The binder covers a patch of exposed β-strands on a MoaD/ThiS family protein from Solidesulfovibrio, together with neighboring loops, a short helix and the C-terminal tail.

Target sequence: MSRAVSVRLLAGLARQAASAPPDGRLDLADGETVASLAARCGVDPAAVGTVLVNGRAAGPEVRLAPGDDVVFVPPITGG

Starting design, a 70-residue minibinder: MTEDELTQQILDNAQIAGVMASLITRVRNEPDAKSEDARRSIRLKSEIAAAAGRSVPSFTRQLREKIAAQ

Structure prediction before any mutation:
């Protein structure tokens, strides 16, 4: 019944996000995509490595549905 | 990199690896766990976890060297 998605921003993405949801849930906007969700969270696209939607890699154009689980993963730096 | 920055990189990469491991477990517990999509999903997460895990020794050595120089 939720019109929300679960959002998790890993590592430095959580620290950058100006609008990160406090409980990891964000109400879904009409026509929301991976790209629009990232923008609403304040995530710099250059700072994202991989996006997982329901455990599967997703491009920025992929549309989201209520109940989706979205994880933003930064690029792995090796030192 | 400062000691604090090195420490944060170690913690960040450990978090990424742990989250990937947790997501792999979830895929294995789903009804379609043996599907090609599930195997591809596990491989992707395993690659991310391995990359994060490989970088931790390098950051740890840099941190130890920085502490030793004090």
């Amino acid at each position: 019944m939720s019109r929300a998605v679960s959002v998790r921003l890993l590592a430095g993405l959580a620290r950058q996000a100006a609008s990160a949801p406090p409980d990891g849930r964000l109400d879904l906007a009409d026509g929301e995509t991976v790209a629009s969700l990232a923008a609403r969270c304040g995530v710099d696209p250059a700072a994202v490595g991989t996006v997982l939607v329901n455990g599967r890699a997703a491009g920025p154009e992929v549309r989201l549905a209520p109940g989706d689980d979205v994880v933003f993963v930064p690029p792995i730096t090796g030192g | 990199m400062t000691e604090d920055e090195l420490t944060q990189q170690i913690l960040d990469n450990a978090q990424i690896a742990g989250v990937m491991a947790s997501l792999i477990t979830r895929v294995r517990n789903e009804p379609d766990a043996k599907s090609e999509d599930a195997r591809r999903s596990i491989r992707l997460k395993s690659e991310i976890a391995a990359a994060a895990g490989r970088s931790v020794p390098s950051f740890t050595r840099q941190l130890r060297e920085k502490i030793a120089a004090q």

The binder's first helix lies against target L10, A11 and R15, while its second runs from target R56 past L52 to I76 and the tail. All structures and outcomes here are computed, and none is measured in an experiment. Each mutant is made from the running best and compared with it, and substitutions always refer to the binder.

## K45R

K45, in the binder's second helix, hydrogen-bonds to the backbone of target G55. With arginine there, the mutant ranks about the same and is not kept. The arginine only grazes target L52, N54 and G55, which suggests that the original hydrogen bond contributes little.

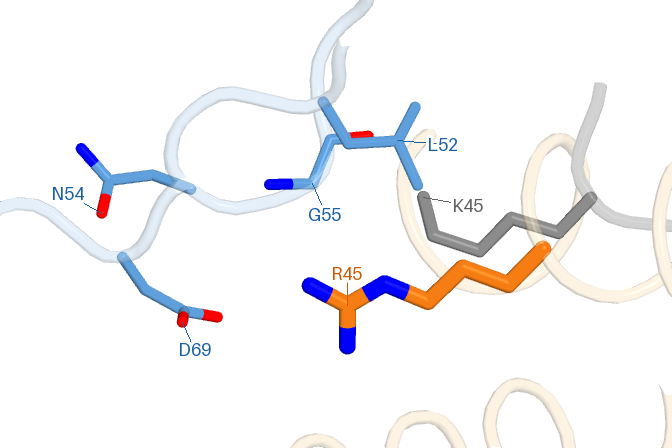
K45R beside target L52, N54, G55 and D69, with the old side chain in gray, the new one in orange and target residues in blue. In every panel, a dashed line is a polar contact in that particular model; a bond that most other predictions lack is treated as absent in the text.

## D12Q/I16F

Binder D12 rests on target A11 and forms a salt bridge with R15, while binder I16 sits among target L10, A11, P74 and I76. Replacing both is strongly disfavored by the calculation, and no reliable binding mode emerges. Lost charge pairing or crowding by the aromatic ring could be responsible.

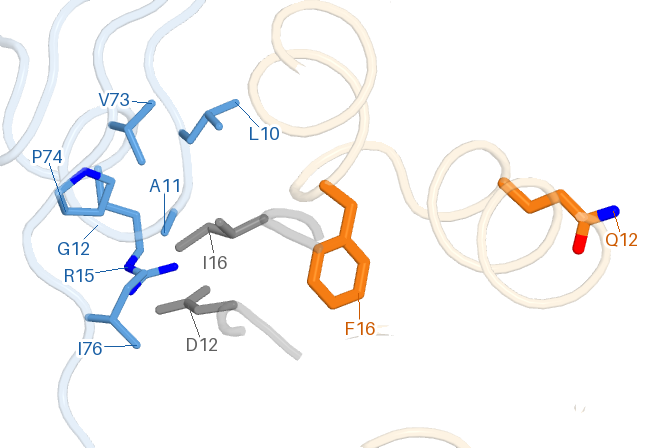
D12Q/I16F overlaid on the earlier design's pose, near target L10, A11, R15, P74 and I76.

## Q15E

Q15, in the binder's first helix, hydrogen-bonds to the backbone of target A11. With glutamate, the modelled interaction gets stronger, and this becomes the running best. The bond persists, and binder Q62 reaches target G79 as binder Q9 and S55 lose tail contacts. These changes do not clearly explain the gain, though negative charge may suit a surface bearing target R8 and R15.

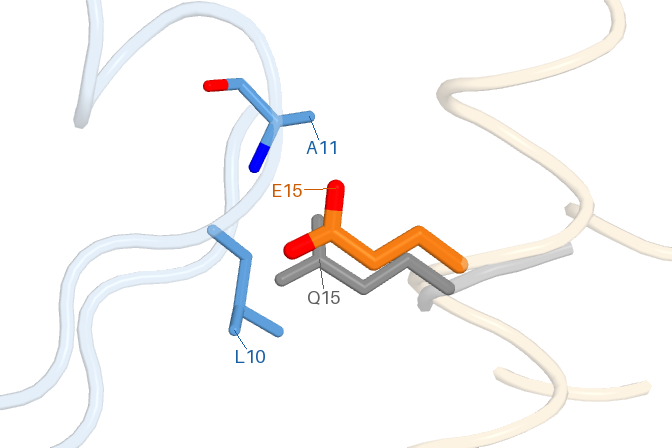
Q15E with target L10 and A11.

## N13V/D37W

Binder N13 lightly touches target I76, and binder D37 forms a salt bridge with target R56. The double mutant ranks far lower and cannot be placed on the target with confidence. Trading a charge partner of R56 for a bulky ring is a plausible cause, although valine may also weaken the first helix.

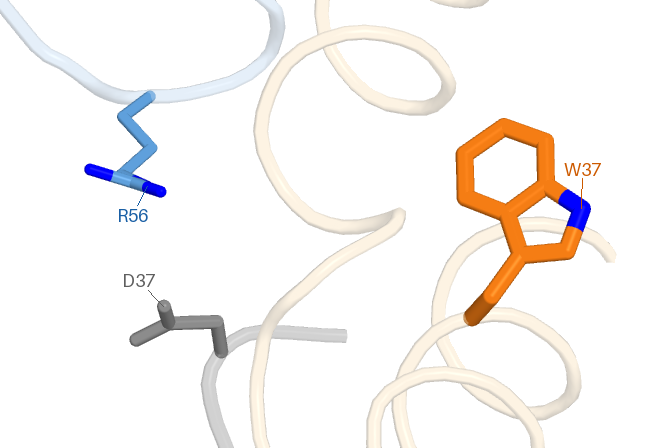
D37W superimposed on the earlier design's pose, beside target R56.

## L11E/S55N

Binder L11 has no consistent partner, and binder S55 now only skims target I76, T77 and G78. Predicted binding is stronger with this pair, so both substitutions are carried forward. The asparagine hydrogen-bonds to the backbone of target T77, although some tail packing is lost elsewhere. An amide suits exposed backbone, but the added negative charge could also contribute.

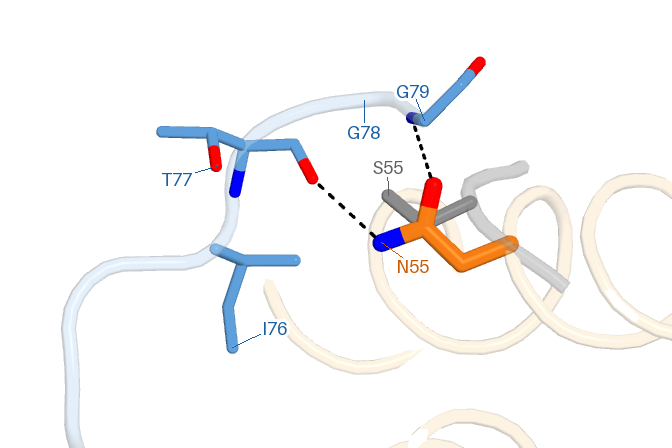
S55N alongside target I76, T77, G78 and G79.

## A51R

A51, in the binder's second helix, lies against target I76. Arginine is predicted to be harmless, but brings no gain and is not adopted. It keeps the packing and adds a hydrogen bond to the I76 backbone, whose benefit may be offset by the cost of ordering a flexible side chain.

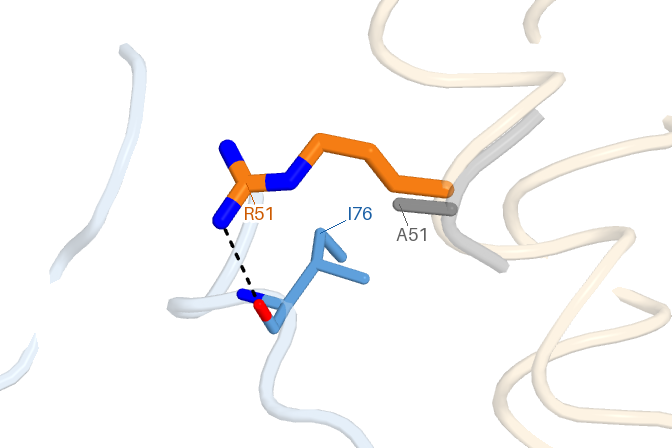
A51R next to target I76.

## N13R/R26K

Binder N13 is at the fringe of target I76, while binder R26 has no steady contact at this stage. The mutant ranks lower. The new arginine bonds to the backbone of target T77, but binder N55 loses its own bond there and binder F59 leaves target G79. The arginine may be displacing a better arrangement of the tail.

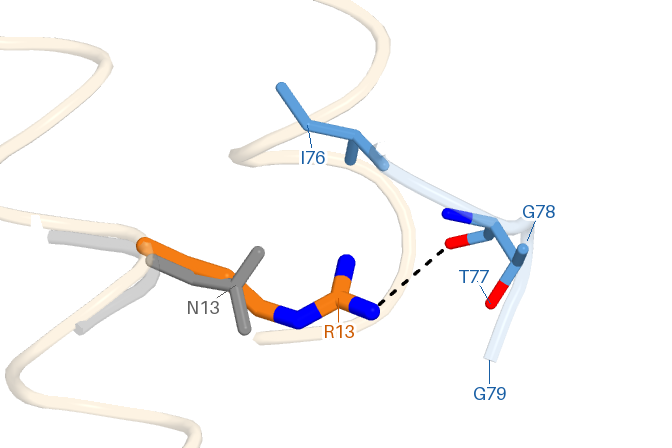
N13R with target tail residues I76 to G79.

## V19P/L44F

Binder V19 rests against target R8 and L10, and binder L44 brushes target L52 and A57. Together the substitutions are predicted to be very harmful, leaving no dependable model of the complex. Proline within a helix removes a backbone hydrogen bond and is the likelier cause, though the larger phenylalanine cannot be excluded.

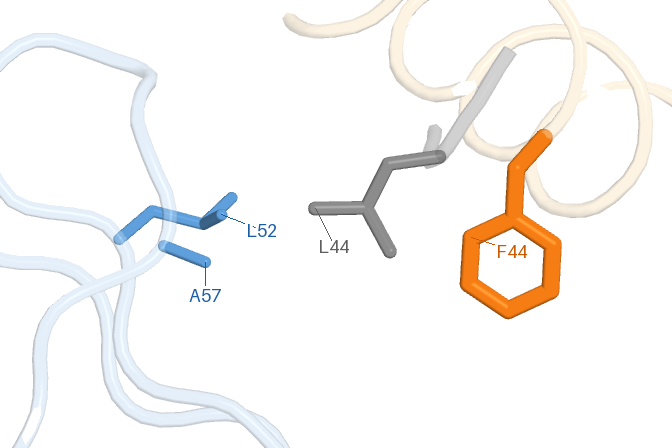
L44F placed on the earlier design's pose, near target L52 and A57.

## S41A/K45L

Binder S41 and K45, a helical turn apart, both hydrogen-bond to the backbone of target G55. The calculation favors replacing them, and the mutant becomes the running best. The alanine now packs against target R56 and the leucine against target L52. Binder V27 also reaches target R56, and binder E15 meets target L10. Close nonpolar packing seems to suit this patch better than the polar contacts did, though neither substitution can be credited alone.

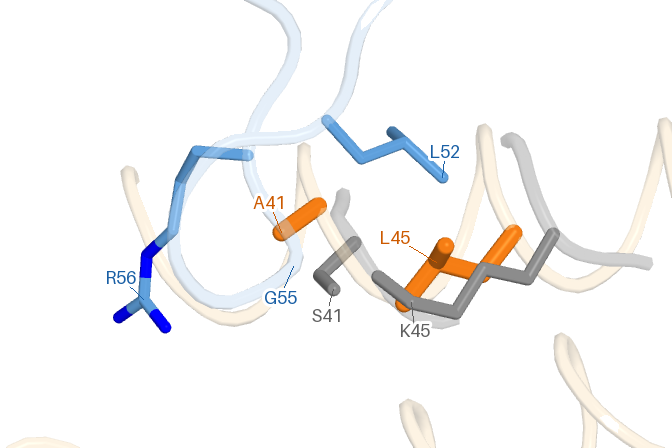
S41A/K45L facing target L52, G55 and R56.

## Q8D

Q8, early in the binder's first helix, leans on target R15. Aspartate leaves predicted binding essentially unchanged, and the running best stands. The shorter side chain makes no lasting contact, which suggests that this packing is dispensable.

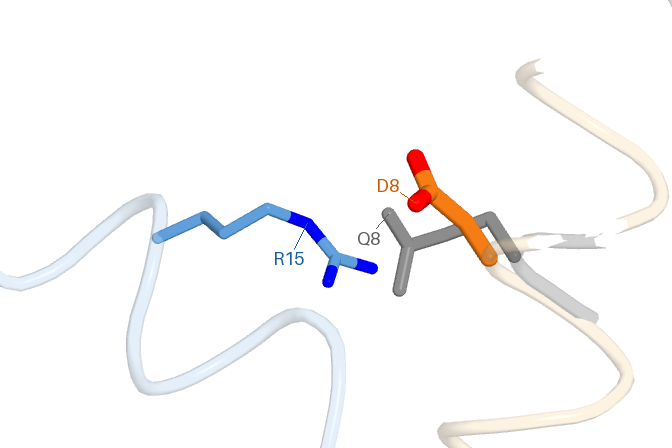
Q8D near target R15.

## D37P/A41R

Binder D37 and A41 both engage target R56, by a salt bridge and by packing respectively. The modelled interaction gets weaker in this mutant. Proline scarcely reaches R56, and the new arginine lies on target G55 with its positive charge near R56. Binder V27 and E30 also lose hold of R56, consistent with a less welcoming environment for that side chain.

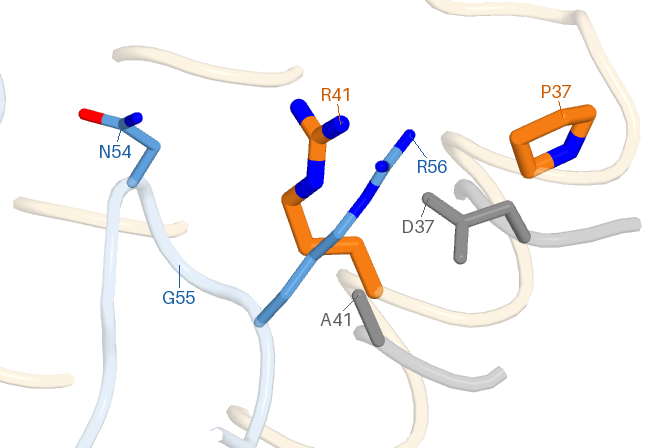
D37P/A41R beside target N54, G55 and R56.

## Q8E/A41L

Binder Q8 contacts target R15, and binder A41 sits against target R56. Predicted binding is much weaker after the double substitution, even though glutamate gains a salt bridge with R15. Leucine touches target G55 and R56, but binder V27 and E30 lose their R56 contacts. Since an acidic residue was tolerated at position 8, the leucine's bulk is the more probable cause.

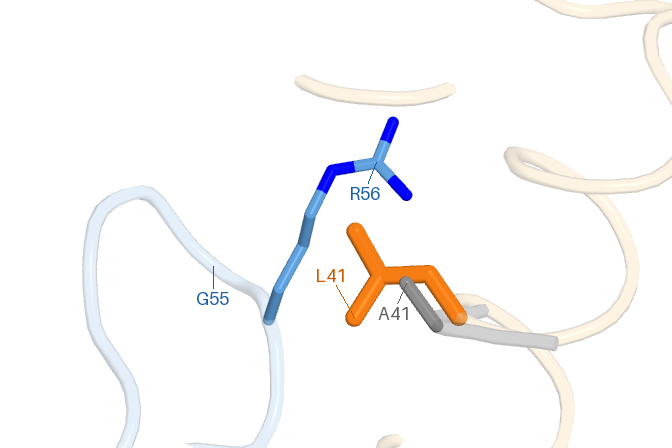
A41L with target G55 and R56.

## Q8N/A41V

The same binder residues, lying against target R15 and R56, now become asparagine and valine. This mutant ranks far below the running best. Asparagine hardly meets R15, and valine still touches R56, while binder V27 loses target R56 and binder S58 loses its bond to target G79. A β-branched side chain may fit poorly at position 41, although its effect is not isolated.

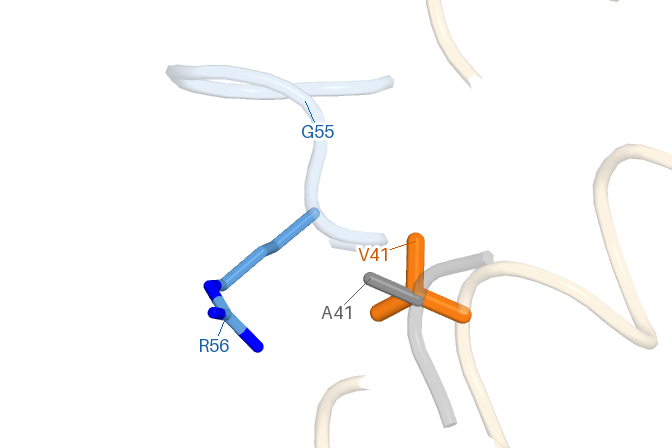
A41V with target G55 and R56.

## V19I/R26E

Binder V19 packs against target L10, and binder R26 now pairs with target D69 while lying near the like-charged target R8. The calculation is indifferent to this mutant, which is not retained. Isoleucine keeps the L10 contact, and glutamate finds no regular partner. Losing an attraction and a repulsion together may roughly cancel out.

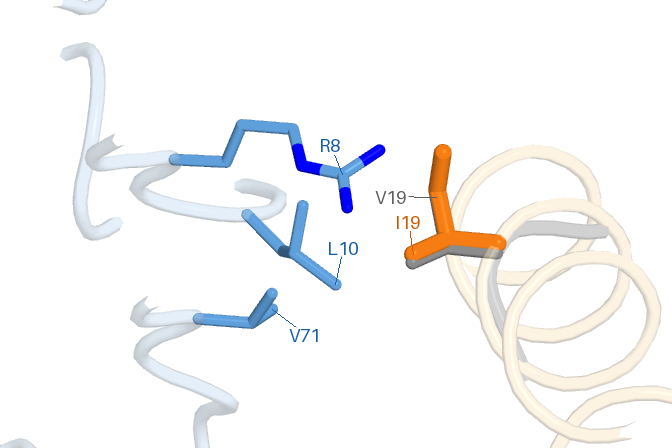
V19I among target R8, L10 and V71.

## L23F

Binder L23 makes only glancing contact with target R8, L52, D69 and V71. Phenylalanine ranks level with it, so leucine stays. The ring spreads over target L52, N54, G55, D69 and V71. There appears to be room here, but the contacts do not explain why filling it brings no gain.

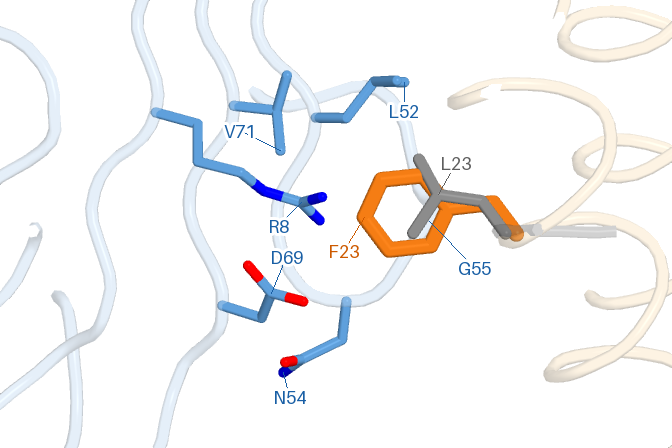
L23F amid target R8, L52, N54, G55, D69 and V71.

## Q8Y/A52G

Binder Q8 rests on target R15, and binder A52 just reaches target I76. The calculation strongly disfavors the pair and finds no convincing placement for the binder. Glycine may destabilize the second helix, or tyrosine may be too large beside R15.

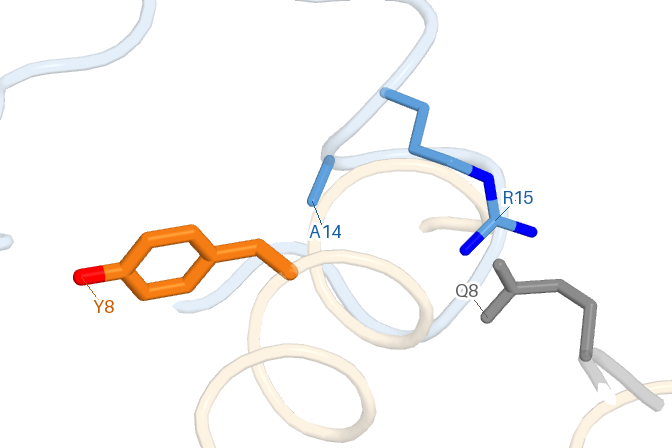
Q8Y overlaid on the earlier design's pose, by target A14 and R15.

## D32E

D32, in the loop between the binder's helices, forms a salt bridge with target R56. Lengthening it to glutamate leaves the modelled interaction about as strong, and aspartate is kept. The bridge disappears, perhaps at little cost because binder E30 and D37 still pair with R56.

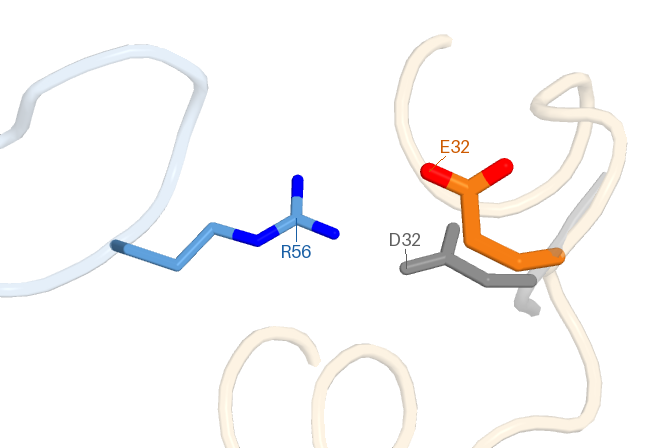
D32E near target R56.

## V27I/R54E

Binder V27 lies against target R56, whereas binder R54 has no persistent contact. The substitutions are predicted to be harmless but are not carried forward. Isoleucine touches both target G55 and R56, glutamate stays unengaged, and binder D32 loses its salt bridge. The small gain and loss may balance.

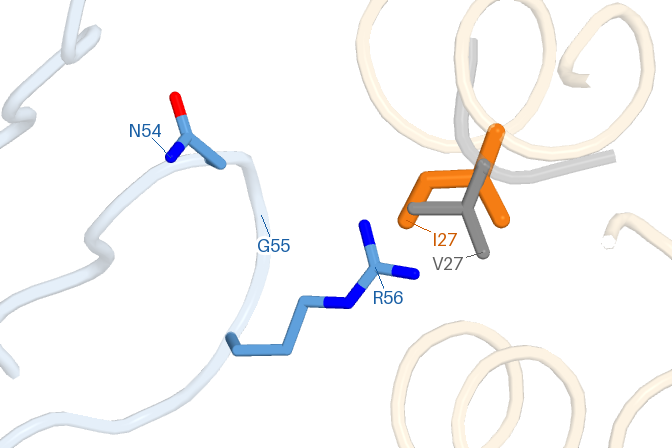
V27I beside target N54, G55 and R56.

## Q8I/A41G

Binder Q8 and A41 pack against target R15 and R56, respectively. With isoleucine and glycine the ranking hardly moves, and the running best is unchanged. Isoleucine only brushes R15, glycine grazes target G55, and binder V27 loses target R56. Losing that V27 contact therefore seems insufficient to explain the other position 41 mutants, and excess bulk fits them better.

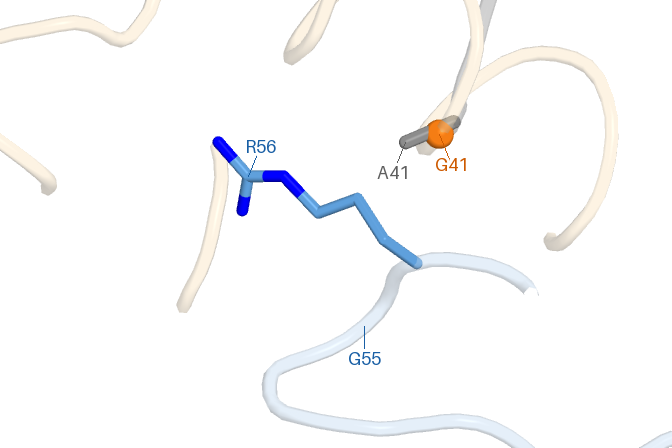
A41G with target G55 and R56.

## The resulting design and the target's preferences

The best design overall is L11E/Q15E/S41A/K45L/S55N, which ranks far higher than the start and has a confidently predicted interface.

Its sequence: MTEDELTQQIEDNAEIAGVMASLITRVRNEPDAKSEDARRAIRLLSEIAAAAGRNVPSFTRQLREKIAAQ

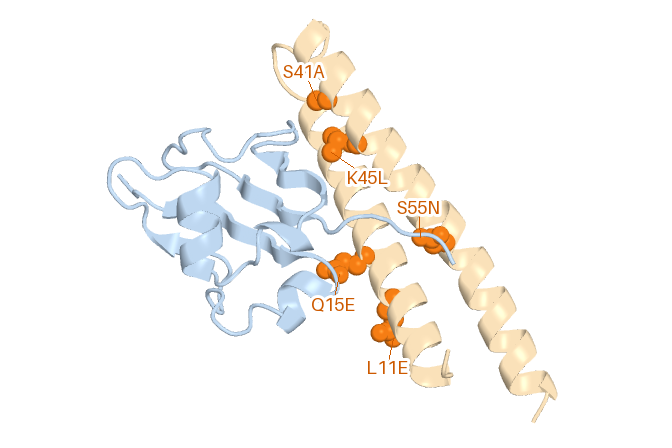
The whole final complex, with the target in pale blue, the binder in pale orange and side chains that differ from the start as orange spheres.

The predictions favor a nonpolar center, with binder I16 and V19 on target L10, binder M20 and L45 on target L52, and binder I16, I48 and A51 around target I76. They favor acidic residues at its edges: binder D12 opposite target R15, binder E15 beside target A11, and binder E30 and D37 around target R56. Q15E is the only gain traced to a single substitution. Alanine at binder position 41 is favored together with leucine at 45, and asparagine at 55, bonding to the target's tail backbone, together with glutamate at 11.

The predicted liabilities all come from double mutants, so their causes remain inferences. They argue for keeping position 41 small, preserving D12, I16 and D37, and avoiding arginine at 13 and helix-breaking residues at 19 and 52. Extra contacts at positions 23 and 51 are tolerated but do not by themselves strengthen predicted binding.